The target is Peptidase C26.

Target sequence: MKLFRHVFNTSLHVLLGDKLVLIGVTSYYNWAEGLIQLRDRYLRKILNEGASVLIIPPFFSDEIADSLDGLVLSGGDDVDPRFYGELPRDVGSIEPIRDETEIKLIREFRRRDKPVMGICRGAQVINVSMGGTLIQDIKTEVSGAIKHWWSRRESEVPYWHPTHRVRIDRDSMLFNIIGNEVIWVNSFHHQAIKRVGSGLKAVAWSDDGIIEAVEAEKGFLLGIQWHPEGMEDEPSRRIFKSFVEACKK

Starting nanobody, numbered sequentially along the chain: QVQLQESGGGLVQPGGSLRLSCAASGFPFSYFDMYWVRQAPEKGLEWVSTISVGGGSTYYKESVKGRFTVSRDNAKNTLYLQMNSLKPEDAAQYYCATDLDGTGGDEINYRGQGTQVTVSS

Structure prediction before any mutation:
């Protein structure tokens, strides 16, 4: 109920000649309850920057890309290894209909030169949609890896707590957004980008060499492995502000 | 409608064996990690075993390793737990469980009604 109260025409900006910006955010399916769900923090971050939001179910019509100014891909379950040509090894639970839907949606937004941002799982789906691959499980596949998965069941850390640093390529769009080469980020993922997809470049890394961000060489396509929607720091604000500003064009 | 229905529990002597089954319906069973969890009287829920989506990876609580074997038949939407060399401390209500909320977390948020395993001399 509260989620839908935040989707409204707030904008005196529309009346003053500012373009109405409508951003779609992908969501996940709760099979136990028969519910379409999404953490409210994704929506709050976009609303705080003055844009409107639409929740995209994990099933949709292709025509929705025409009606939206930008796309945010939210976190969730693992990506089905079939979409990057692998058999399942230590992959967790998957939602293949969501994977297929989001891959198509990314391609439709890219054809229209509309901004796309992927968060956590969303960054991985961006990479896969561009022909890249994933590390199915960091702990078993990467020697000497630091801890990237912190259990929510065991309440090991607060969602907002930064647990490791990332180094950002000074020549990247991400660096221009954040303005620092090194930041500290939260981390709630056991998978990671392995081979970077065509037309993407890796632009941030943790100390163990795990890719923490990718971006397109052309246009606004940004994948971020951490959860800026869960943090209240300046880098997170700048990421959402820059994404919303890109959707105005 | 999601359903997990456990069966195969019963009374067994120490050192005996039981095979638990869990029939799943109402969701795409083959897309989810599956868990066995158990609860003894007046104790919390305890993780016992995990089997991965493809069935290629299995994990066990240390106290049951080598005695219990988890398996799945994705064509029949069924999860199994073969329990050998049963001990009195294995007596519990056993539940088939999974995480169906789509968040990518590690919360076990759905389970069946359970099946009772009793071990007595």
């Amino acid at each position: 109920m509260k989620l839908f109260r935040h989707v409204f025409n707030t904008s005196l900006h529309v009346l003053l000649g500012d373009k109405l910006v409508l951003i779609g955010v992908t969501s996940y399916y709760n099979w136990a309850e028969g519910l379409i769900q999404l953490r409210d923090r994704y929506l709050r971050k976009i609303l705080n920057e003055g844009a409107s939001v639409l929740i995209i179910p994990p099933f949709f019509s292709d025509e929705i890309a025409d009606s939206l100014d930008g796309l945010v891909l939210s976190g969730g379950d693992d990506v089905d290894p079939r979409f990057y040509g692998e058999l399942p090894r230590d992959v967790g639970s998957i939602e293949p209909i969501r994977d297929e839907t989001e891959i198509k949606l990314i391609r439709e937004f890219r054809r229209r030169d509309k901004p796309v941002m992927g968060i956590c799982r969303g960054a991985q789906v961006i990479n896969v949609s561009m022909g890249g691959t994933l590390i199915q499980d960091i702990k078993t596949e990467v020697s000497g890896a630091i801890k990237h998965w912190w259990s929510r069941r065991e309440s090991e850390v607060p969602y907002w707590h930064p647990t490791h640093r990332v180094r950002i390529d000074r020549d990247s769009m991400l660096f221009n957004i954040i303005g620092n080469e090194v930041i500290w980020v939260n981390s709630f993922h056991h998978q990671a980008i392995k081979r970077v997809g065509s037309g993407l470049k890796a632009v941030a890394w943790s100390d163990d060499g795990i890719i923490e961000a990718v971006e397109a060489e052309k246009g606004f396509l940004l994948g971020i492995q951490w959860h800026p929607e869960g943090m209240e720091d300046e880098p997170s604000r700048r990421i959402f502000k820059s994404f919303v500003e890109a959707c105005k064009k | 409608q999601v359903q997990l229905q456990e069966s195969g529990g019963g009374l067994v002597q120490p050192g005996g064996s039981l095979r638990l089954s869990c029939a799943a319906s109402g969701f795409p069973f083959s897309y989810f990690d599956m868990y066995w969890v158990r609860q003894a009287p007046e104790k919390g829920l305890e993780w016992v075993s995990t089997i991965s989506v493809g069935g290629g990876s299995t994990y066990y609580k240390e106290s049951v390793k080598g005695r219990f074997t988890v398996s799945r038949d994705n064509a029949k939407n069924t999860l199994y737990l073969q329990m050998n060399s049963l001990k009195p401390e294995d007596a519990a209500q056993y539940y088939c469980a999974t995480d169906l909320d789509g968040t990518g977390g590690d919360e076990i948020n759905y389970r069946g009604q359970g099946t009772q395993v009793t071990v007595s001399s």

All structures and binding outcomes here are computed by a model rather than measured.

The first variant changes the binder's D to R at position 33, in CDR1, and L to I at position 100, in CDR3. It is less likely to bind than the starting sequence, by the model. One mutation reverses a charge, and the other moves a side-chain branch next to the backbone. Neither design can be placed reliably on the target, so contacts cannot explain the difference.

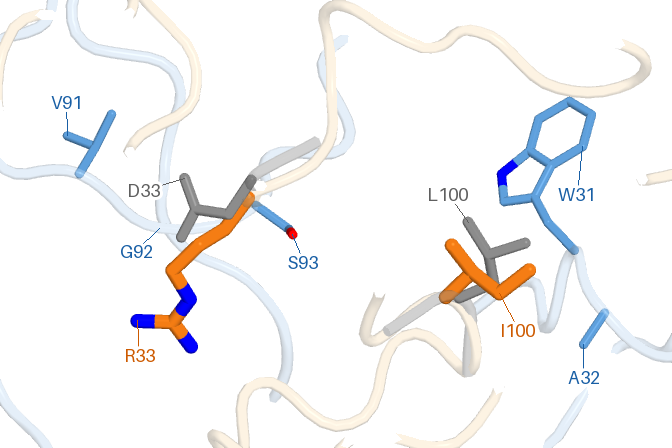
D to R at position 33 and L to I at position 100, with old side chains gray, new ones orange, and target W31, A32, V91, G92 and S93 blue. Here and below, any dashes link polar atoms that lie close in one sampled model; only those that persist from model to model count as bonds in the text.

Next come G to F at position 26 and F to L at position 32, both in CDR1, with Y to M at position 110 in CDR3. Together they are predicted to impair binding. An aromatic ring appears at one site while rings vanish from the others, but the binder's placement remains uncertain and no mutation can be singled out.

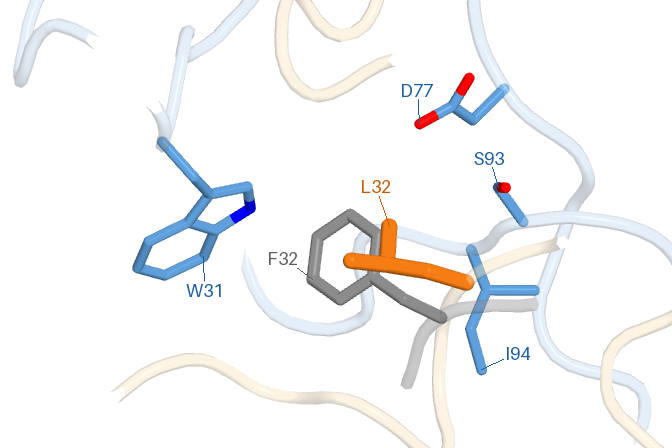
F to L at position 32, with target W31, D77, S93 and I94.

In CDR2, S to V at position 52 is predicted to improve binding, and this variant becomes the parent sequence. The binder now takes a defined position, with V52 just grazing target V91. A small hydrophobic side chain may suit that neighbor better than a hydroxyl, though so light a contact is at most a partial explanation.

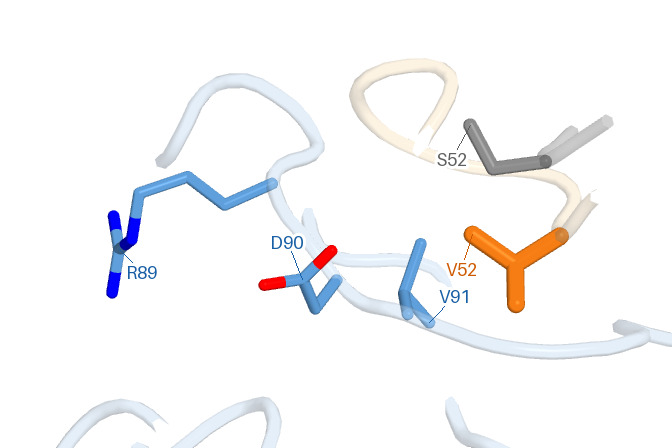
S to V at position 52, beside target R89, D90 and V91.

Changing G to W at position 105, in CDR3, gives a variant far inferior to the parent sequence by the score. The glycine lightly brushes target W149, whereas with tryptophan the model no longer settles on a complex. The large, rigid ring probably does not fit here.

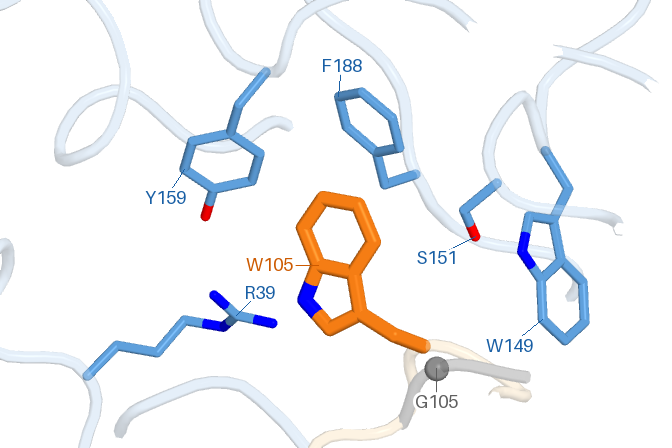
G to W at position 105, among target R39, W149, S151, Y159 and F188.

The CDR1 mutation G to L at position 26 leaves predicted binding about the same and is not kept. Glycine and leucine alike only skim target W31, which suggests a peripheral site where extra hydrophobic surface has little to cover.

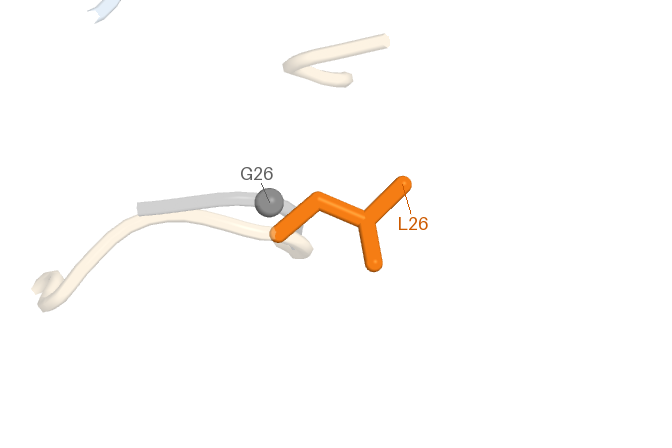
G to L at position 26, with no target residue near enough to be drawn.

With G to P at position 102, in CDR3, the nanobody is far less likely to bind, by the model. G102 lies loosely against target Y28, Y29, G76, D77 and R98, and the proline variant has no dependable placement. Proline restricts the backbone and removes its NH, so the loop may depend on glycine's flexibility or small size.

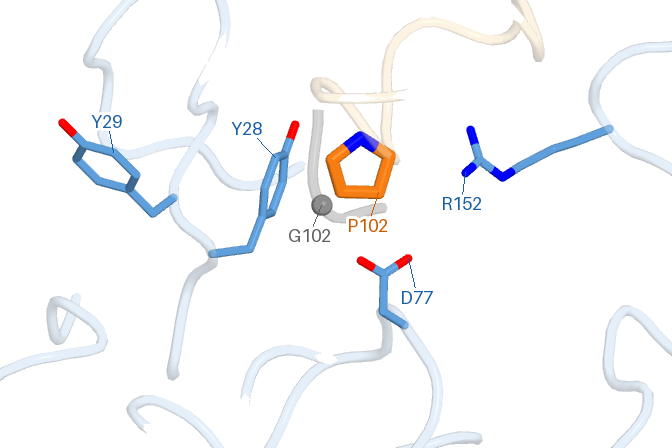
G to P at position 102, with target Y28, Y29, D77 and R152.

Pairing Y to E at position 35 in CDR1 with D to M at position 101 in CDR3 is predicted to impair binding severely. In the parent sequence, Y35 grazes target R153, and D101 sits lightly against target Y28, Y29, N30 and Q37. An acid near arginine might look attractive, yet the modelled complex becomes unreliable. These faint contacts do not reveal which mutation is responsible.

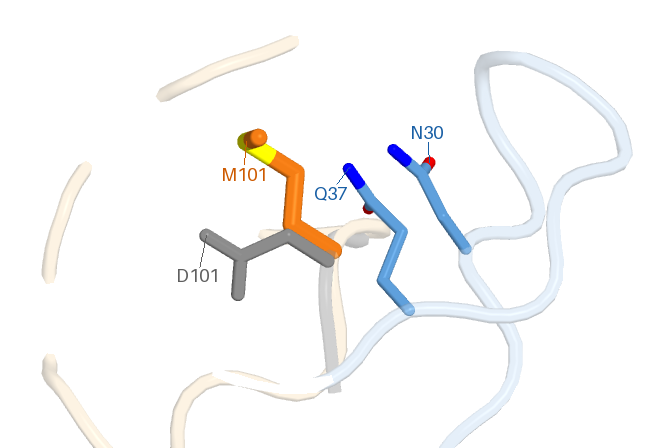
D to M at position 101, beside target N30 and Q37.

Another variant combines Y to S at position 31 in CDR1 with G to V at position 104 and D to Y at position 106 in CDR3. By the score it is far inferior, and its placement is uncertain. In the parent sequence, Y31 rests against target I94 and P96, with a backbone hydrogen bond to I94, while the G104 backbone hydrogen-bonds to target D77. Binder D106 lies against target W149, hydrogen-bonds to S151 and the backbone of R152 and R153, and forms a salt bridge with R153. Losing the ring, crowding the glycine site or removing the charge could each be costly.

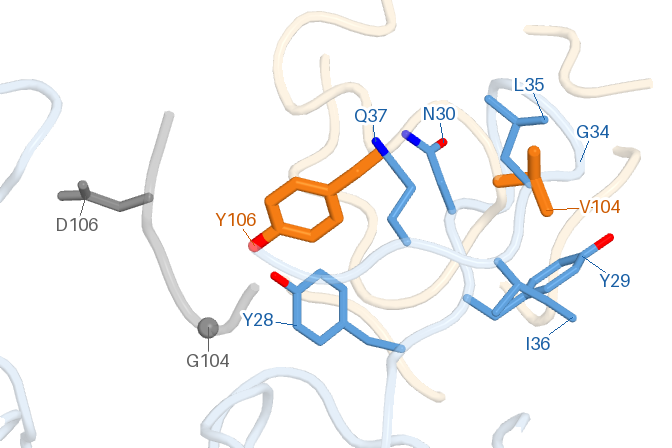
G to V at position 104 and D to Y at position 106, overlaid on the parent's pose, with target residues including Y28, Y29, N30 and Q37.

Y to D at position 35 in CDR1, together with G to E at position 102 in CDR3, makes binding much less likely, by the model. The light contacts of Y35 with target R153 and of G102 around target D77 give way to an ill-defined complex. Glutamate could crowd the loop or repel D77, but its effect cannot be separated from the loss of tyrosine.

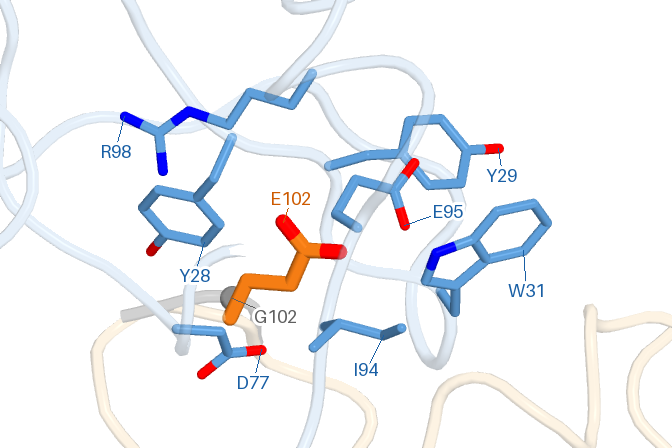
G to E at position 102, with target residues including Y28, Y29, D77, E95 and R98.

D to K at position 33 in CDR1 and G to E at position 105 in CDR3 are predicted to improve binding greatly, and both enter the parent sequence. Where glycine only brushed target W149, E105 forms salt bridges with target R39 and R41 and leans on R152. A flexible acid appears well matched to this arginine cluster. K33 keeps the packing against target G92 and its own backbone hydrogen bond to S93, but lacks the aspartate's bond to the S93 backbone.

Other contacts shift too: binder F32, V53 and Y59 engage target S93, P88 and D90, respectively, while the losses include binder W47 against target R153 and the G54 backbone bond to target V91. The salt bridges are a plausible source of the gain, though this variant isolates neither mutation.

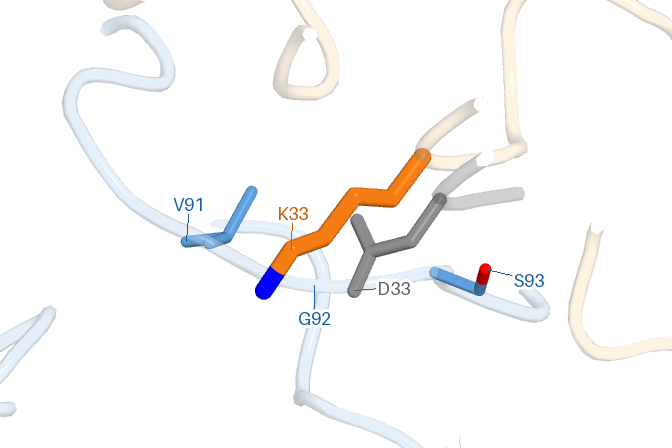
D to K at position 33, beside target V91, G92 and S93.

In CDR3, T to D at position 103 is inferior to the new parent sequence by the score. Both residues rest against target Y28, and the aspartate adds salt bridges with target R39 and R153. However, binder E105 trades its bridge to R39 for one to R152, and binder V53 leaves target P88. The neighboring acids may compete for R39, so a new salt bridge need not be a net gain.

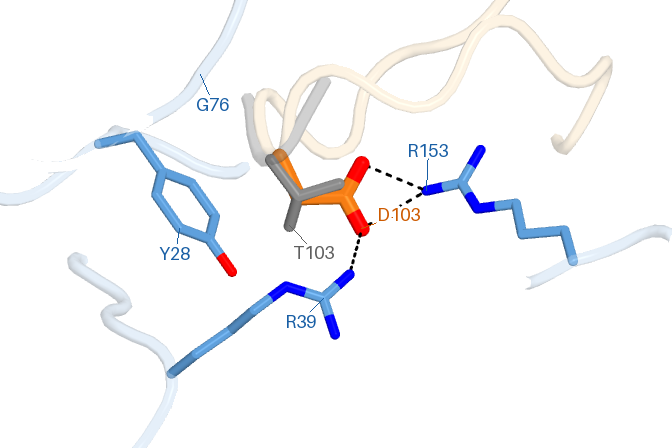
T to D at position 103, with target Y28, R39, G76 and R153.

The CDR3 mutation L to T at position 100 is predicted to impair binding. Threonine preserves the backbone hydrogen bond with target W31 and the contact with A32, but loses leucine's packing against W31. Binder E107 also lets go of target W149. The shorter, more polar side chain probably covers the tryptophan less well.

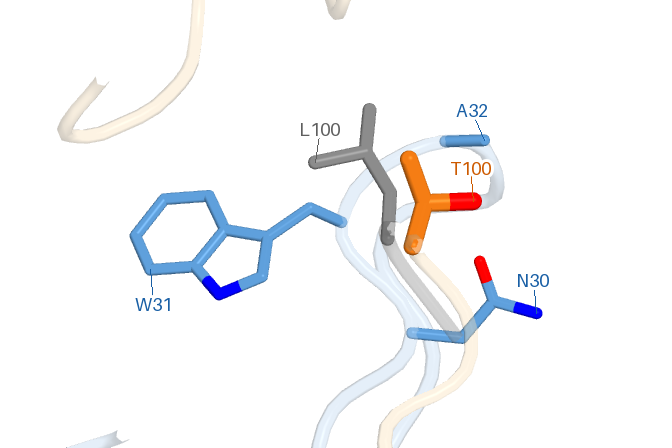
L to T at position 100, beside target N30, W31 and A32.

A variant with T to I at position 98 and D to Y at position 99, both in CDR3, is far less likely to bind, by the model. Position 98 loses its faint contact with target S93. Y99 removes an acid from beside target D77 but only grazes D77 and S93, and binder D106 replaces E107 against target W149, without E107's hydrogen bond. These changes hardly explain so large a drop, although the added bulk may disturb the loop's base.

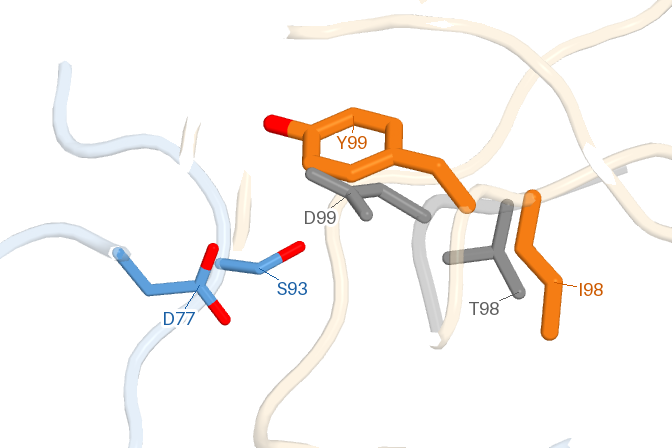
T to I at position 98 and D to Y at position 99, with target D77 and S93.

The next variant carries V to Y at position 53 in CDR2, plus D to T at position 99 and E to I at position 107 in CDR3. It is superior by the score and becomes the parent sequence. Y53 retains valine's contacts with target P88 and V91, reaches I94, and adds a backbone hydrogen bond with V91, so the ring seems to suit this nonpolar patch. T99 just brushes target S93 and removes the like charge near D77 without adding much bulk.

I107 gives up glutamate's hydrogen bond and packing with target W149 to lie against R152. Meanwhile, binder D106 settles against W149 and gains a backbone hydrogen bond to target R153, and binder Y59 rests on target D90. Any of the three mutations may contribute.

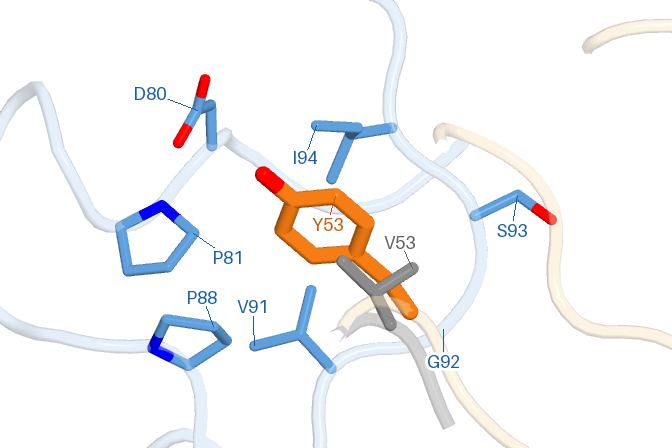
V to Y at position 53, with target residues including P81, P88, V91 and I94.

Combining Y to V at position 53 in CDR2 with D to T at position 101 and T to D at position 103 in CDR3 is predicted to impair binding. V53 keeps only its packing against target V91, while T101 makes the same faint contacts as the aspartate. D103 again bridges to target R39, but binder D106, I107 and I108 lose their packing against target W149, R152 and R153, respectively. Lost packing on both loops may outweigh the added charge pair.

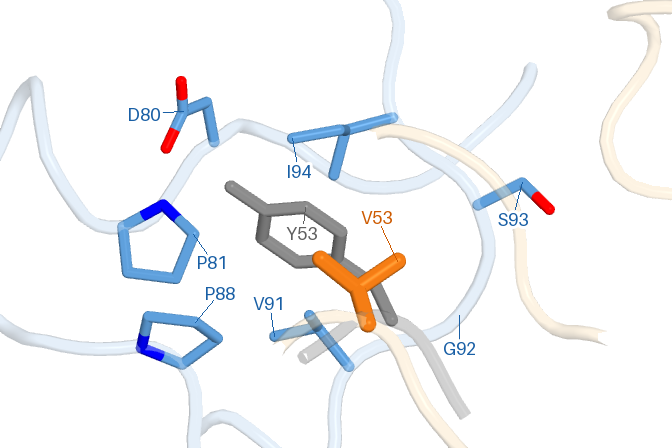
Y to V at position 53, with target residues including P88, V91 and I94.

With E to Q at position 105, in CDR3, binding is far less likely, by the model. Glutamine has nearly glutamate's shape but no charge. The salt bridges to target R39 and R41 disappear, leaving only glancing contacts with R39, W149 and R152. Binder D106 also loses its bridge to target R153, I107 shifts from target R152 to R153, and Y53 trades its backbone bond with target V91 for contacts with D80 and P81. This single mutation strongly suggests that the negative charge matters.

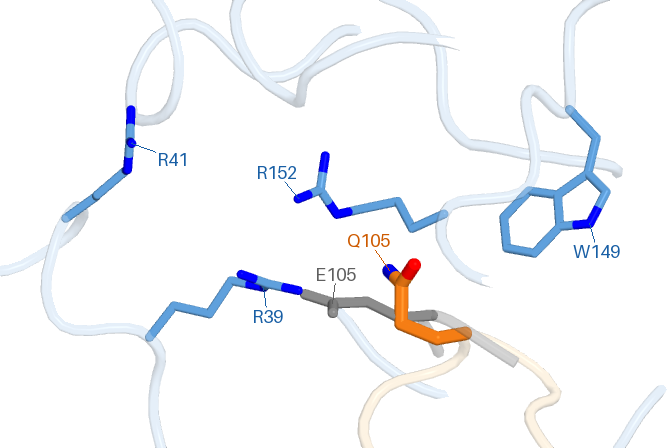
E to Q at position 105, among target R39, R41, W149 and R152.

The best design overall is far superior to the start by the score and has a confidently modelled interface. It carries D to K at position 33, S to V at position 52, V to Y at position 53, D to T at position 99, G to E at position 105 and E to I at position 107.

Final sequence: QVQLQESGGGLVQPGGSLRLSCAASGFPFSYFKMYWVRQAPEKGLEWVSTIVYGGGSTYYKESVKGRFTVSRDNAKNTLYLQMNSLKPEDAAQYYCATTLDGTGEDIINYRGQGTQVTVSS

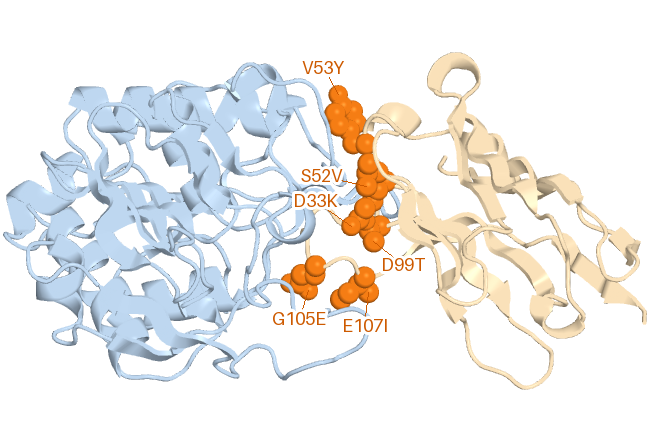
The whole final complex, with the target pale blue, the binder pale orange, and side chains that differ from the start as orange spheres.

Against this target, the predictions favor a CDR3 with well-placed acids: E105 facing target R39 and R41, and D106 facing R153. Beside them, binder I107 and I108 lie along target R152 and R153. The predictions also favor hydrophobic cover for target W31, supplied by binder L100 along with V2, F27, P28 and F32. Along the target loop from P88 to P96, the preferred binder offers a small nonpolar V52, aromatic Y31 and Y53, and hydrogen bonds from S57, Y59 and the K33 backbone. Near target D77, it has a small neutral T99 and glycines at positions 102 and 104. Support for K33, Y53, T99 and I107 comes only from combined mutations.

The predictions disfavor tryptophan or glutamine at binder position 105, proline at 102, threonine at 100 and an extra acid at 103. With less certainty about the individual cause, they also argue against acids at 35 or 102, added bulk at 98, 99 or 104, and giving up the ring at 31 or the charge at 106.